A lone phenylalanine is the only aromatic residue in this site on a bacterial antibiotic biosynthesis monooxygenase, where mostly polar helical residues lie beside mostly hydrophobic strand residues. The binder is a 119-residue nanobody, numbered sequentially along its chain. All structures and outcomes here are computed, and none is confirmed by experiment.

Target sequence: MAELKIVASIVAKDNAGSEILSALHNVADNSRQEMGCISYVVHQDVSDPLRFTILEIWKSQEAIDTHNNSPHFDAFKKAIDGKIDALEINILKEIY

Starting nanobody: EVQLVESGGGLVQPGGSLRLSCAASGFFFQLFDMSWVRQAPGKGLEWIGRISLSGNTNYNPSLQSLVTISRDNSKNTLYLQMNSLRAEDTATYYCARVEDSGSGSMDYWGQGTTVTVSS

The predicted pose of the binder on its target:
Amino acid sequence: MAELKIVASIVAKDNAGSEILSALHNVADNSRQEMGCISYVVHQDVSDPLRFTILEIWKSQEAIDTHNNSPHFDAFKKAIDGKIDALEINILKEIY
Amino acid sequence: EVQLVESGGGLVQPGGSLRLSCAASGFFFQLFDMSWVRQAPGKGLEWIGRISLSGNTNYNPSLQSLVTISRDNSKNTLYLQMNSLRAEDTATYYCARVEDSGSGSMDYWGQGTTVTVSS
Repeated sequence: MAELKIVASIVAKDNAGSEILSALHNVADNSRQEMGCISYVVHQDVSDPLRFTILEIWKSQEAIDTHNNSPHFDAFKKAIDGKIDALEINILKEIY
Repeated sequence: EVQLVESGGGLVQPGGSLRLSCAASGFFFQLFDMSWVRQAPGKGLEWIGRISLSGNTNYNPSLQSLVTISRDNSKNTLYLQMNSLRAEDTATYYCARVEDSGSGSMDYWGQGTTVTVSS
């Protein structure tokens, strides 16, 4: 099975940047321990300190599905509820 | 605030088809598994199926041949396609957000849309 990459973009509300960063640290620490996780790296935008980008590499769609069903992903969703202005997730395959 | 609004219900003849919609707002729809549940008059809740945030579906085996669940994350909308409808499919149909992926527990429910199958 070909590896899949995820680009996730999150924009925190003005008053929630530190809370979102803390939630991202927790989900990243736990996600990196998953058998199917190849890479999970949190980035902050150089121009917008409230914008975060997560670059993820997973072994398969099954690995992503396992992650999406995990207690730490459920916890992450609860932690960010009401605290973000924008979210976009793109699941990608490498083609070149 | 989380809102789920079902639509597309109504009167349909036996053998007919119907597509229900569930418009979601107040949360990032793309992060959540979603479910359809129905309740026939005088009966308990009957789970129809679930669709994962990535689009994978799981159905009640007794209904699997009659229903298809889909989602359009760009429109924050969940769909239920029903075919070959029978009188026993008369029910109020609810969409619900799955809170806990492991248990499948549902935390927010719509008001429901009523489907009546009658000649």

In the starting CDR1, Phe28, Gln30 and Leu31 gather around target Leu87, while Leu31 and Phe32 meet target Lys77. In CDR2, Leu53 rests on target Asn68, and Ser54 and Asn56 hydrogen-bond to target Asp65. In CDR3, Ser101 hydrogen-bonds to target Asp74, with the binder's Asp100 close to that same negative charge. Each round modifies the incumbent, the best design so far.

Round 1 makes Q30Y/F32Y, which according to the structural model greatly decreases binding. Gln30 had hydrogen-bonded to the backbone of target Leu87, and Phe32 had leaned on target Lys77. The variant has no reliable placement, so contacts cannot explain the loss.

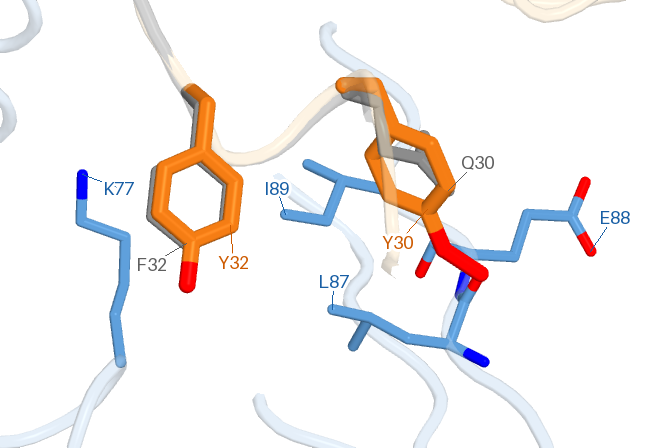
Q30Y/F32Y near target Lys77, Leu87 and Ile89, with old side chains gray, new ones orange and target residues blue. Here and below, any dashes link polar atoms that lie close in one sampled model; some don't hold up in repeat predictions, and the text doesn't count them.

In round 2, L31W/S101K likely loses heavily on binding against the incumbent. Larger residues replace a leucine lying against target Lys77 and Leu87 and a serine bonded to target Asp74. Crowding is plausible, but the predicted complex is too uncertain to show it.

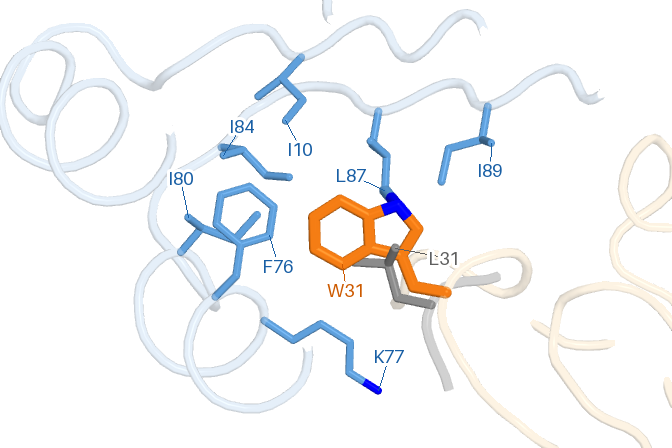
L31W among target Phe76, Lys77, Ile80 and Leu87.

Round 3 brings F32W/D33S/S54Q/S101R, by the model's reckoning a much weaker binder. The serines that bonded to target Asp65 and Asp74 both give way to long side chains. No dependable pose emerges, and the substitutions cannot be judged separately.

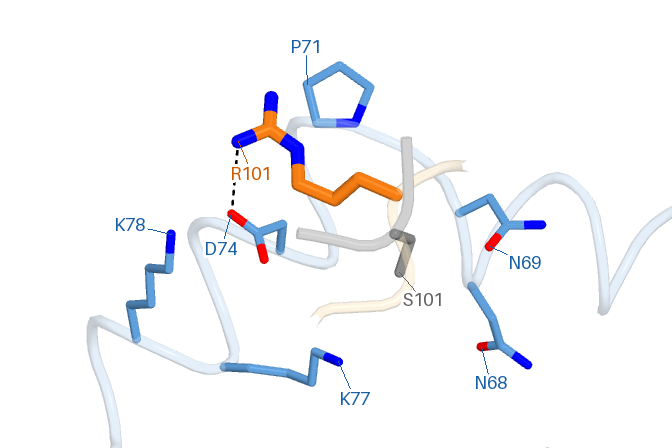
S101R near target Asn69, Pro71 and Asp74.

For Q30L/L53M in round 4, the prediction is an improvement. Leu30 gives up glutamine's backbone hydrogen bond but lies against both Leu87 and Ile89 on the target strand. Met53 keeps the contact with target Asn68 and also reaches Phe73. Added hydrophobic contact at either position could explain the gain, and both substitutions carry forward.

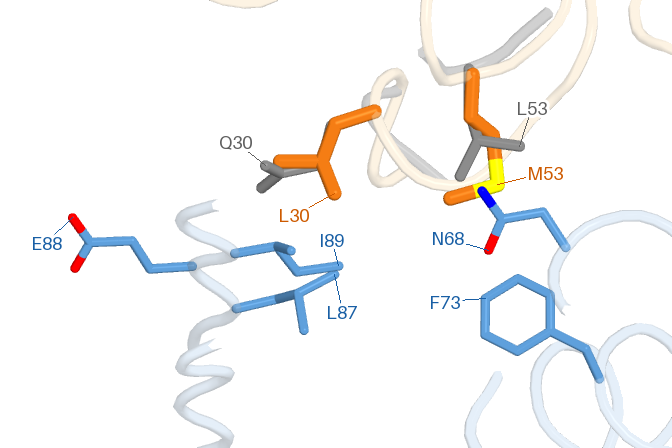
Q30L/L53M with target Asn68, Phe73, Leu87 and Ile89.

Following F28Y/N56D/S101A/G102N in round 5, the complex shows impaired predicted binding. Tyr28 gains a hydrogen bond to the backbone of target Gly82 but leaves Ala86. Asp56 sets a negative charge beside target Asp65, and Ala101 loses the bonds to target Asp74, which Asn102 does not replace. Either change at the aspartates may be costly.

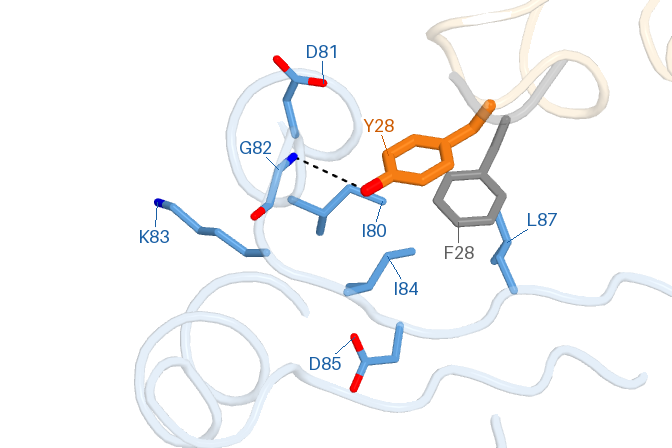
F28Y near target Asp81, Gly82, Ile84 and Leu87.

Round 6 makes L30I/N56R, which the model predicts increases binding. Ile30 touches the same residues as leucine did, while Arg56 replaces a hydrogen bond with packing and a salt bridge to target Asp65. Charge pairing is an attractive explanation, though the substitutions are not separated here. Both join the incumbent.

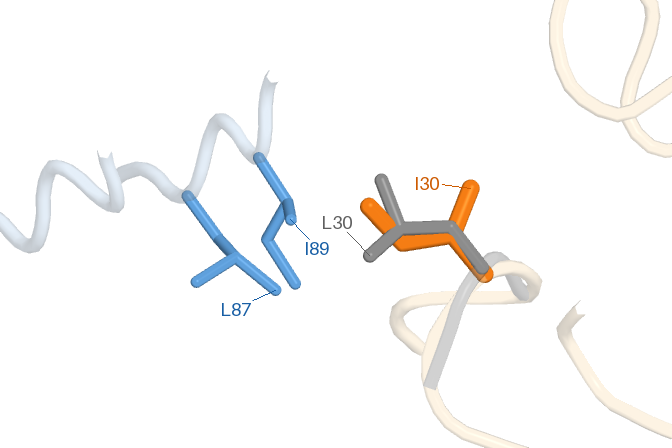
L30I beside target Leu87 and Ile89.

In round 7, S54T/E99V/S101A/G102S likely wins on binding. Thr54 preserves the hydrogen bond to target Asp65, and Val99 removes a negative charge at the fringe of target Asp74. Ala101 keeps only its backbone bond to that aspartate, but Ser102, replacing a glycine with no steady contact, bonds to it through both backbone and side chain and rests on target Pro71. This richer network may outweigh Ile30 losing touch with target Leu87. All four are kept.

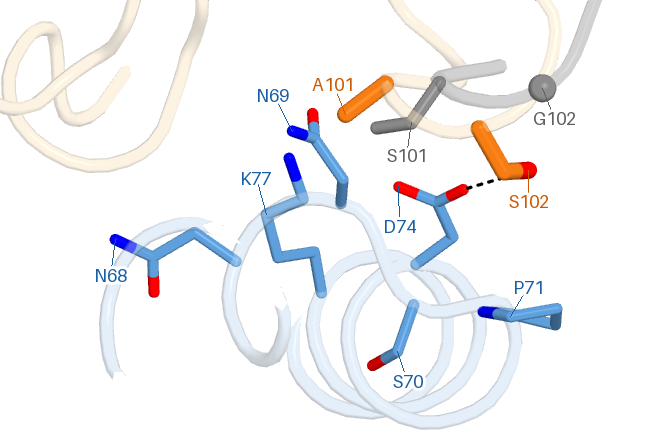
S101A/G102S near target Asn69, Pro71 and Asp74.

For V99E/A101S in round 8, the prediction is a setback. Ser101 regains target Asn69 and Thr54 adds contacts, so the contact changes do not readily explain it. Glu99 only grazes the target, though its charge may be unwelcome near Asp74 there.

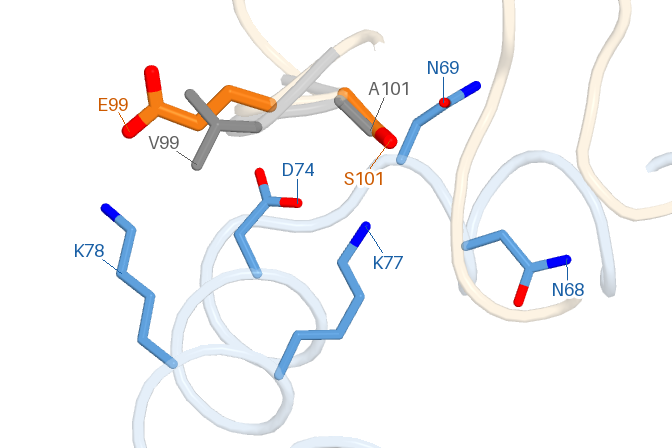
V99E/A101S near target Asn69, Asp74 and Lys77.

Following M53H/D100K in round 9, predicted binding is severely impaired. Met53 had lain against target Asn68 and Phe73, and Asp100, although near target Asp74, had formed a salt bridge with Lys78. The variant cannot be placed with confidence, leaving the cause open.

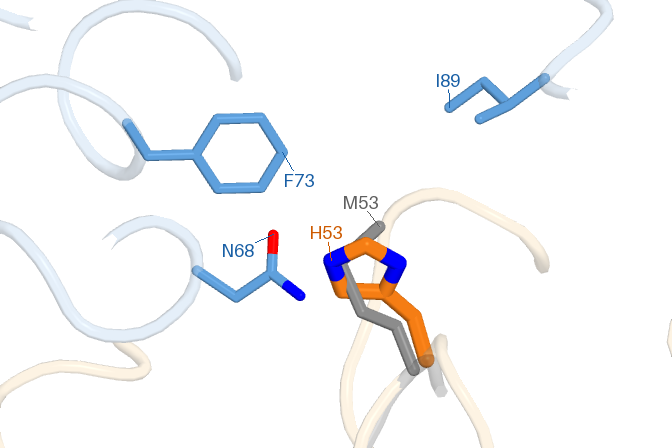
M53H with target Asn68, Phe73 and Ile89.

Round 10 makes T54L/S102W, which sharply decreases modelled binding. Leu54 finds target Ile64 and Ile91, and Trp102 stays on target Pro71, but these positions lose their hydrogen bonds to the two aspartates. The added packing apparently fails to compensate.

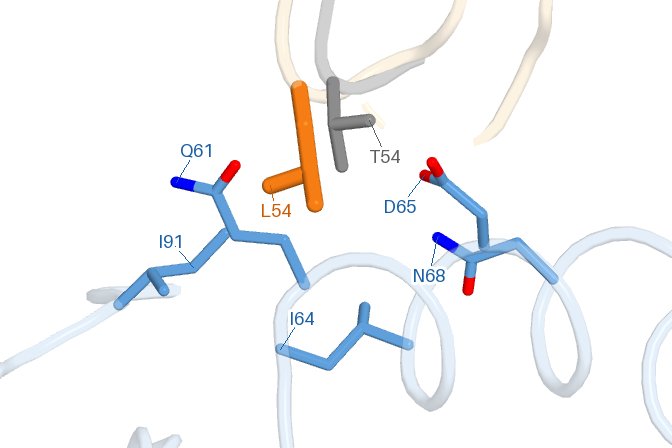
T54L near target Ile64, Asp65 and Ile91.

In round 11, F28Y/D100T likely loses on binding by a wide margin. Tyr28 bonds to the target backbone at Gly82 and Ile84. Meanwhile Thr100 gives up the salt bridge, and Ala101 and Ser102 lose their bonds to target Asp74, a loosening of CDR3 that may explain the result.

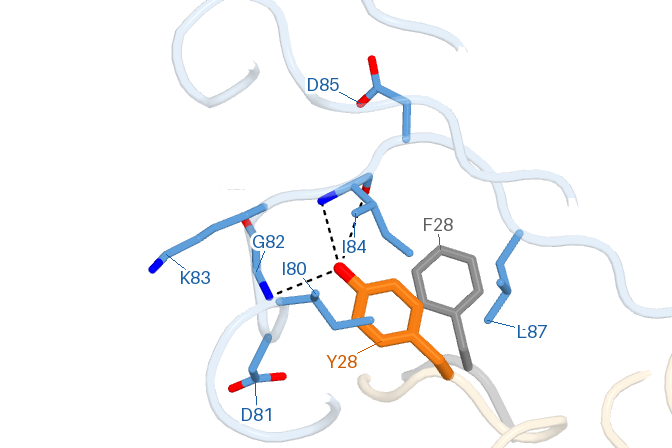
F28Y beside target Asp81, Gly82 and Ile84.

Round 12 brings F28W/T54I, by the model's reckoning far weaker than the incumbent. Trp28 adds contact with target Asp85, and Ile54 packs broadly but cannot hydrogen-bond to target Asp65 through its side chain. Ser102 also lets go of target Asp74. Again, packing seems a poor trade for polar bonds.

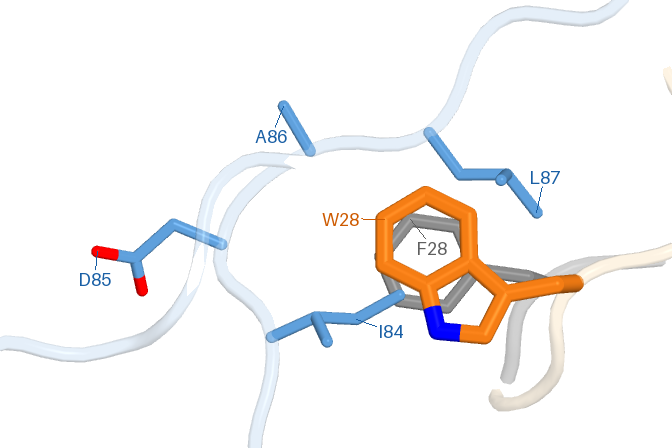
F28W with target Ile84, Asp85, Ala86 and Leu87.

For T54R/R56N in round 13, the prediction is a roughly neutral change. Arg54 leaves target Asp65 for Gln61, and Asn56 offers a hydrogen bond in place of the salt bridge. Gains elsewhere, including a salt bridge from binder Arg97 to target Asp81, may offset this. The incumbent stays.

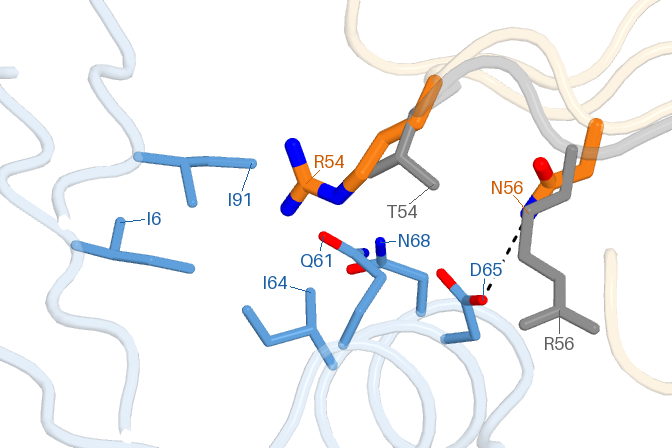
T54R/R56N near target Gln61 and Asp65.

Following R56N/V99K in round 14, the complex shows greatly impaired predicted binding. The salt bridge to target Asp65 again becomes a hydrogen bond, this time with no new bridge elsewhere. Lys99 merely brushes target Lys77, where like charges may add a penalty.

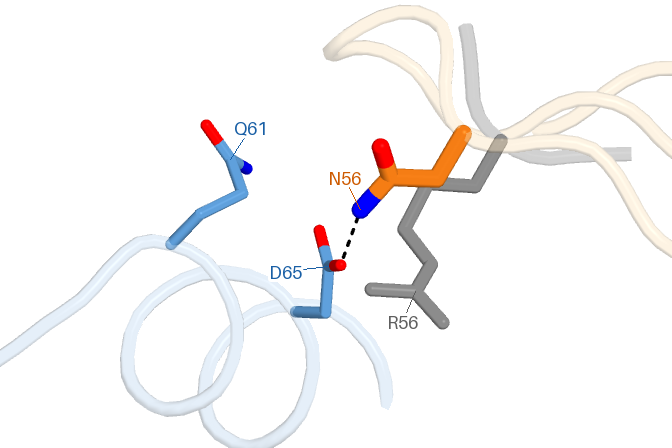
R56N beside target Gln61 and Asp65.

Round 15 makes L31Q/M53Y, which according to the model strongly decreases binding. Gln31 still meets target Lys77 and Leu87, but brings a polar amide to a partly hydrophobic spot. Tyr53 exchanges target Phe73 for Ile89, and Thr54 loses its bond to target Asp65. Any of these could contribute.

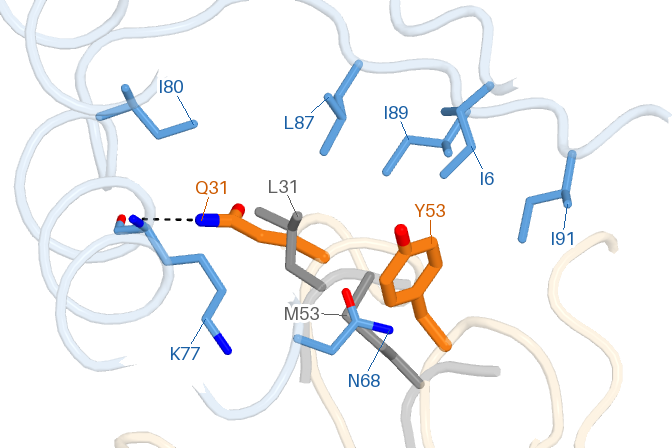
L31Q/M53Y among target Asn68, Lys77, Leu87 and Ile89.

In round 16, F32S/R56I likely loses badly on binding. Ser32 drops an already faint contact with target Lys77. Ile56 still touches target Asp65 but cannot pair with its charge, which plausibly accounts for part of the loss.

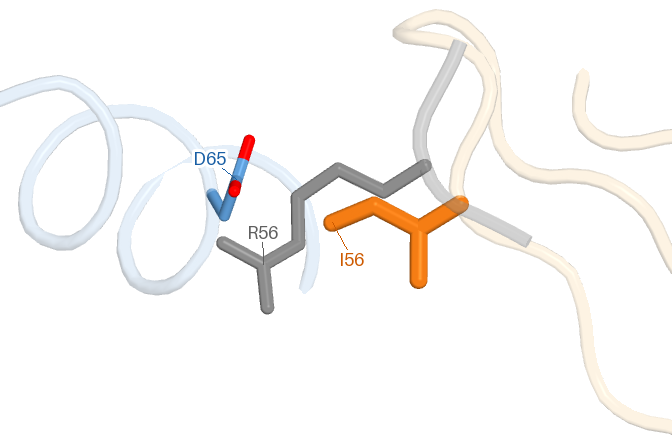
R56I beside target Asp65.

Round 17 brings D100Q/S103T, by the model's reckoning a stronger binder than the incumbent. Neutral Gln100 forgoes the salt bridge with target Lys78 and settles against Asp74, presumably relieving repulsion. Position 103 makes no steady contact before or after, though an indirect effect is possible. Both substitutions are kept.

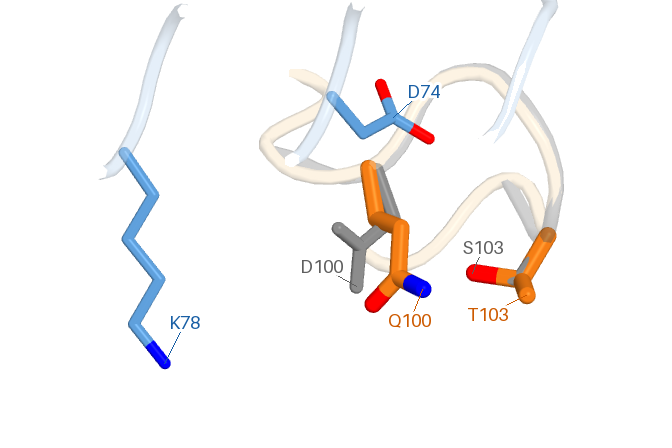
D100Q/S103T near target Asp74 and Lys78.

The round 17 design is the best overall, with predicted binding far better than at the start. It carries Q30I/L53M/S54T/N56R/E99V/D100Q/S101A/G102S/S103T.

Final nanobody: EVQLVESGGGLVQPGGSLRLSCAASGFFFILFDMSWVRQAPGKGLEWIGRISMTGRTNYNPSLQSLVTISRDNSKNTLYLQMNSLRAEDTATYYCARVVQASTGSMDYWGQGTTVTVSS

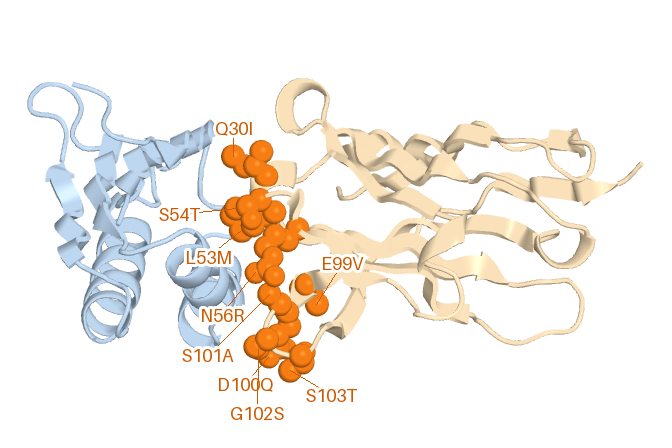
The final complex, with the target pale blue, the binder pale orange and side chains that differ from the start as orange spheres.

On this target, the predictions favor hydrophobic side chains along the strand and polar partners for the helical aspartates. Binder Phe28 covers target Ile84, Ala86 and Leu87, while aliphatic Ile30 and Leu31 meet target Ile89 and Leu87, respectively. Flexible Met53 reaches target Asn68 and Phe73.

At target Asp65, the favored pairing is a small hydroxyl at binder position 54 and arginine at 56. At target Asp74, it is a neutral amide at 100, alanine at 101 and serine at 102, with backbone groups sharing the hydrogen bonding and position 99 left uncharged.

The predictions discourage acidic residues beside either aspartate, bulkier aromatics in CDR1, large residues at 101 or 102, and trading hydrogen bonds to the aspartates for hydrophobic bulk. Because every round combines substitutions, these preferences are better supported as a pattern than at any single position.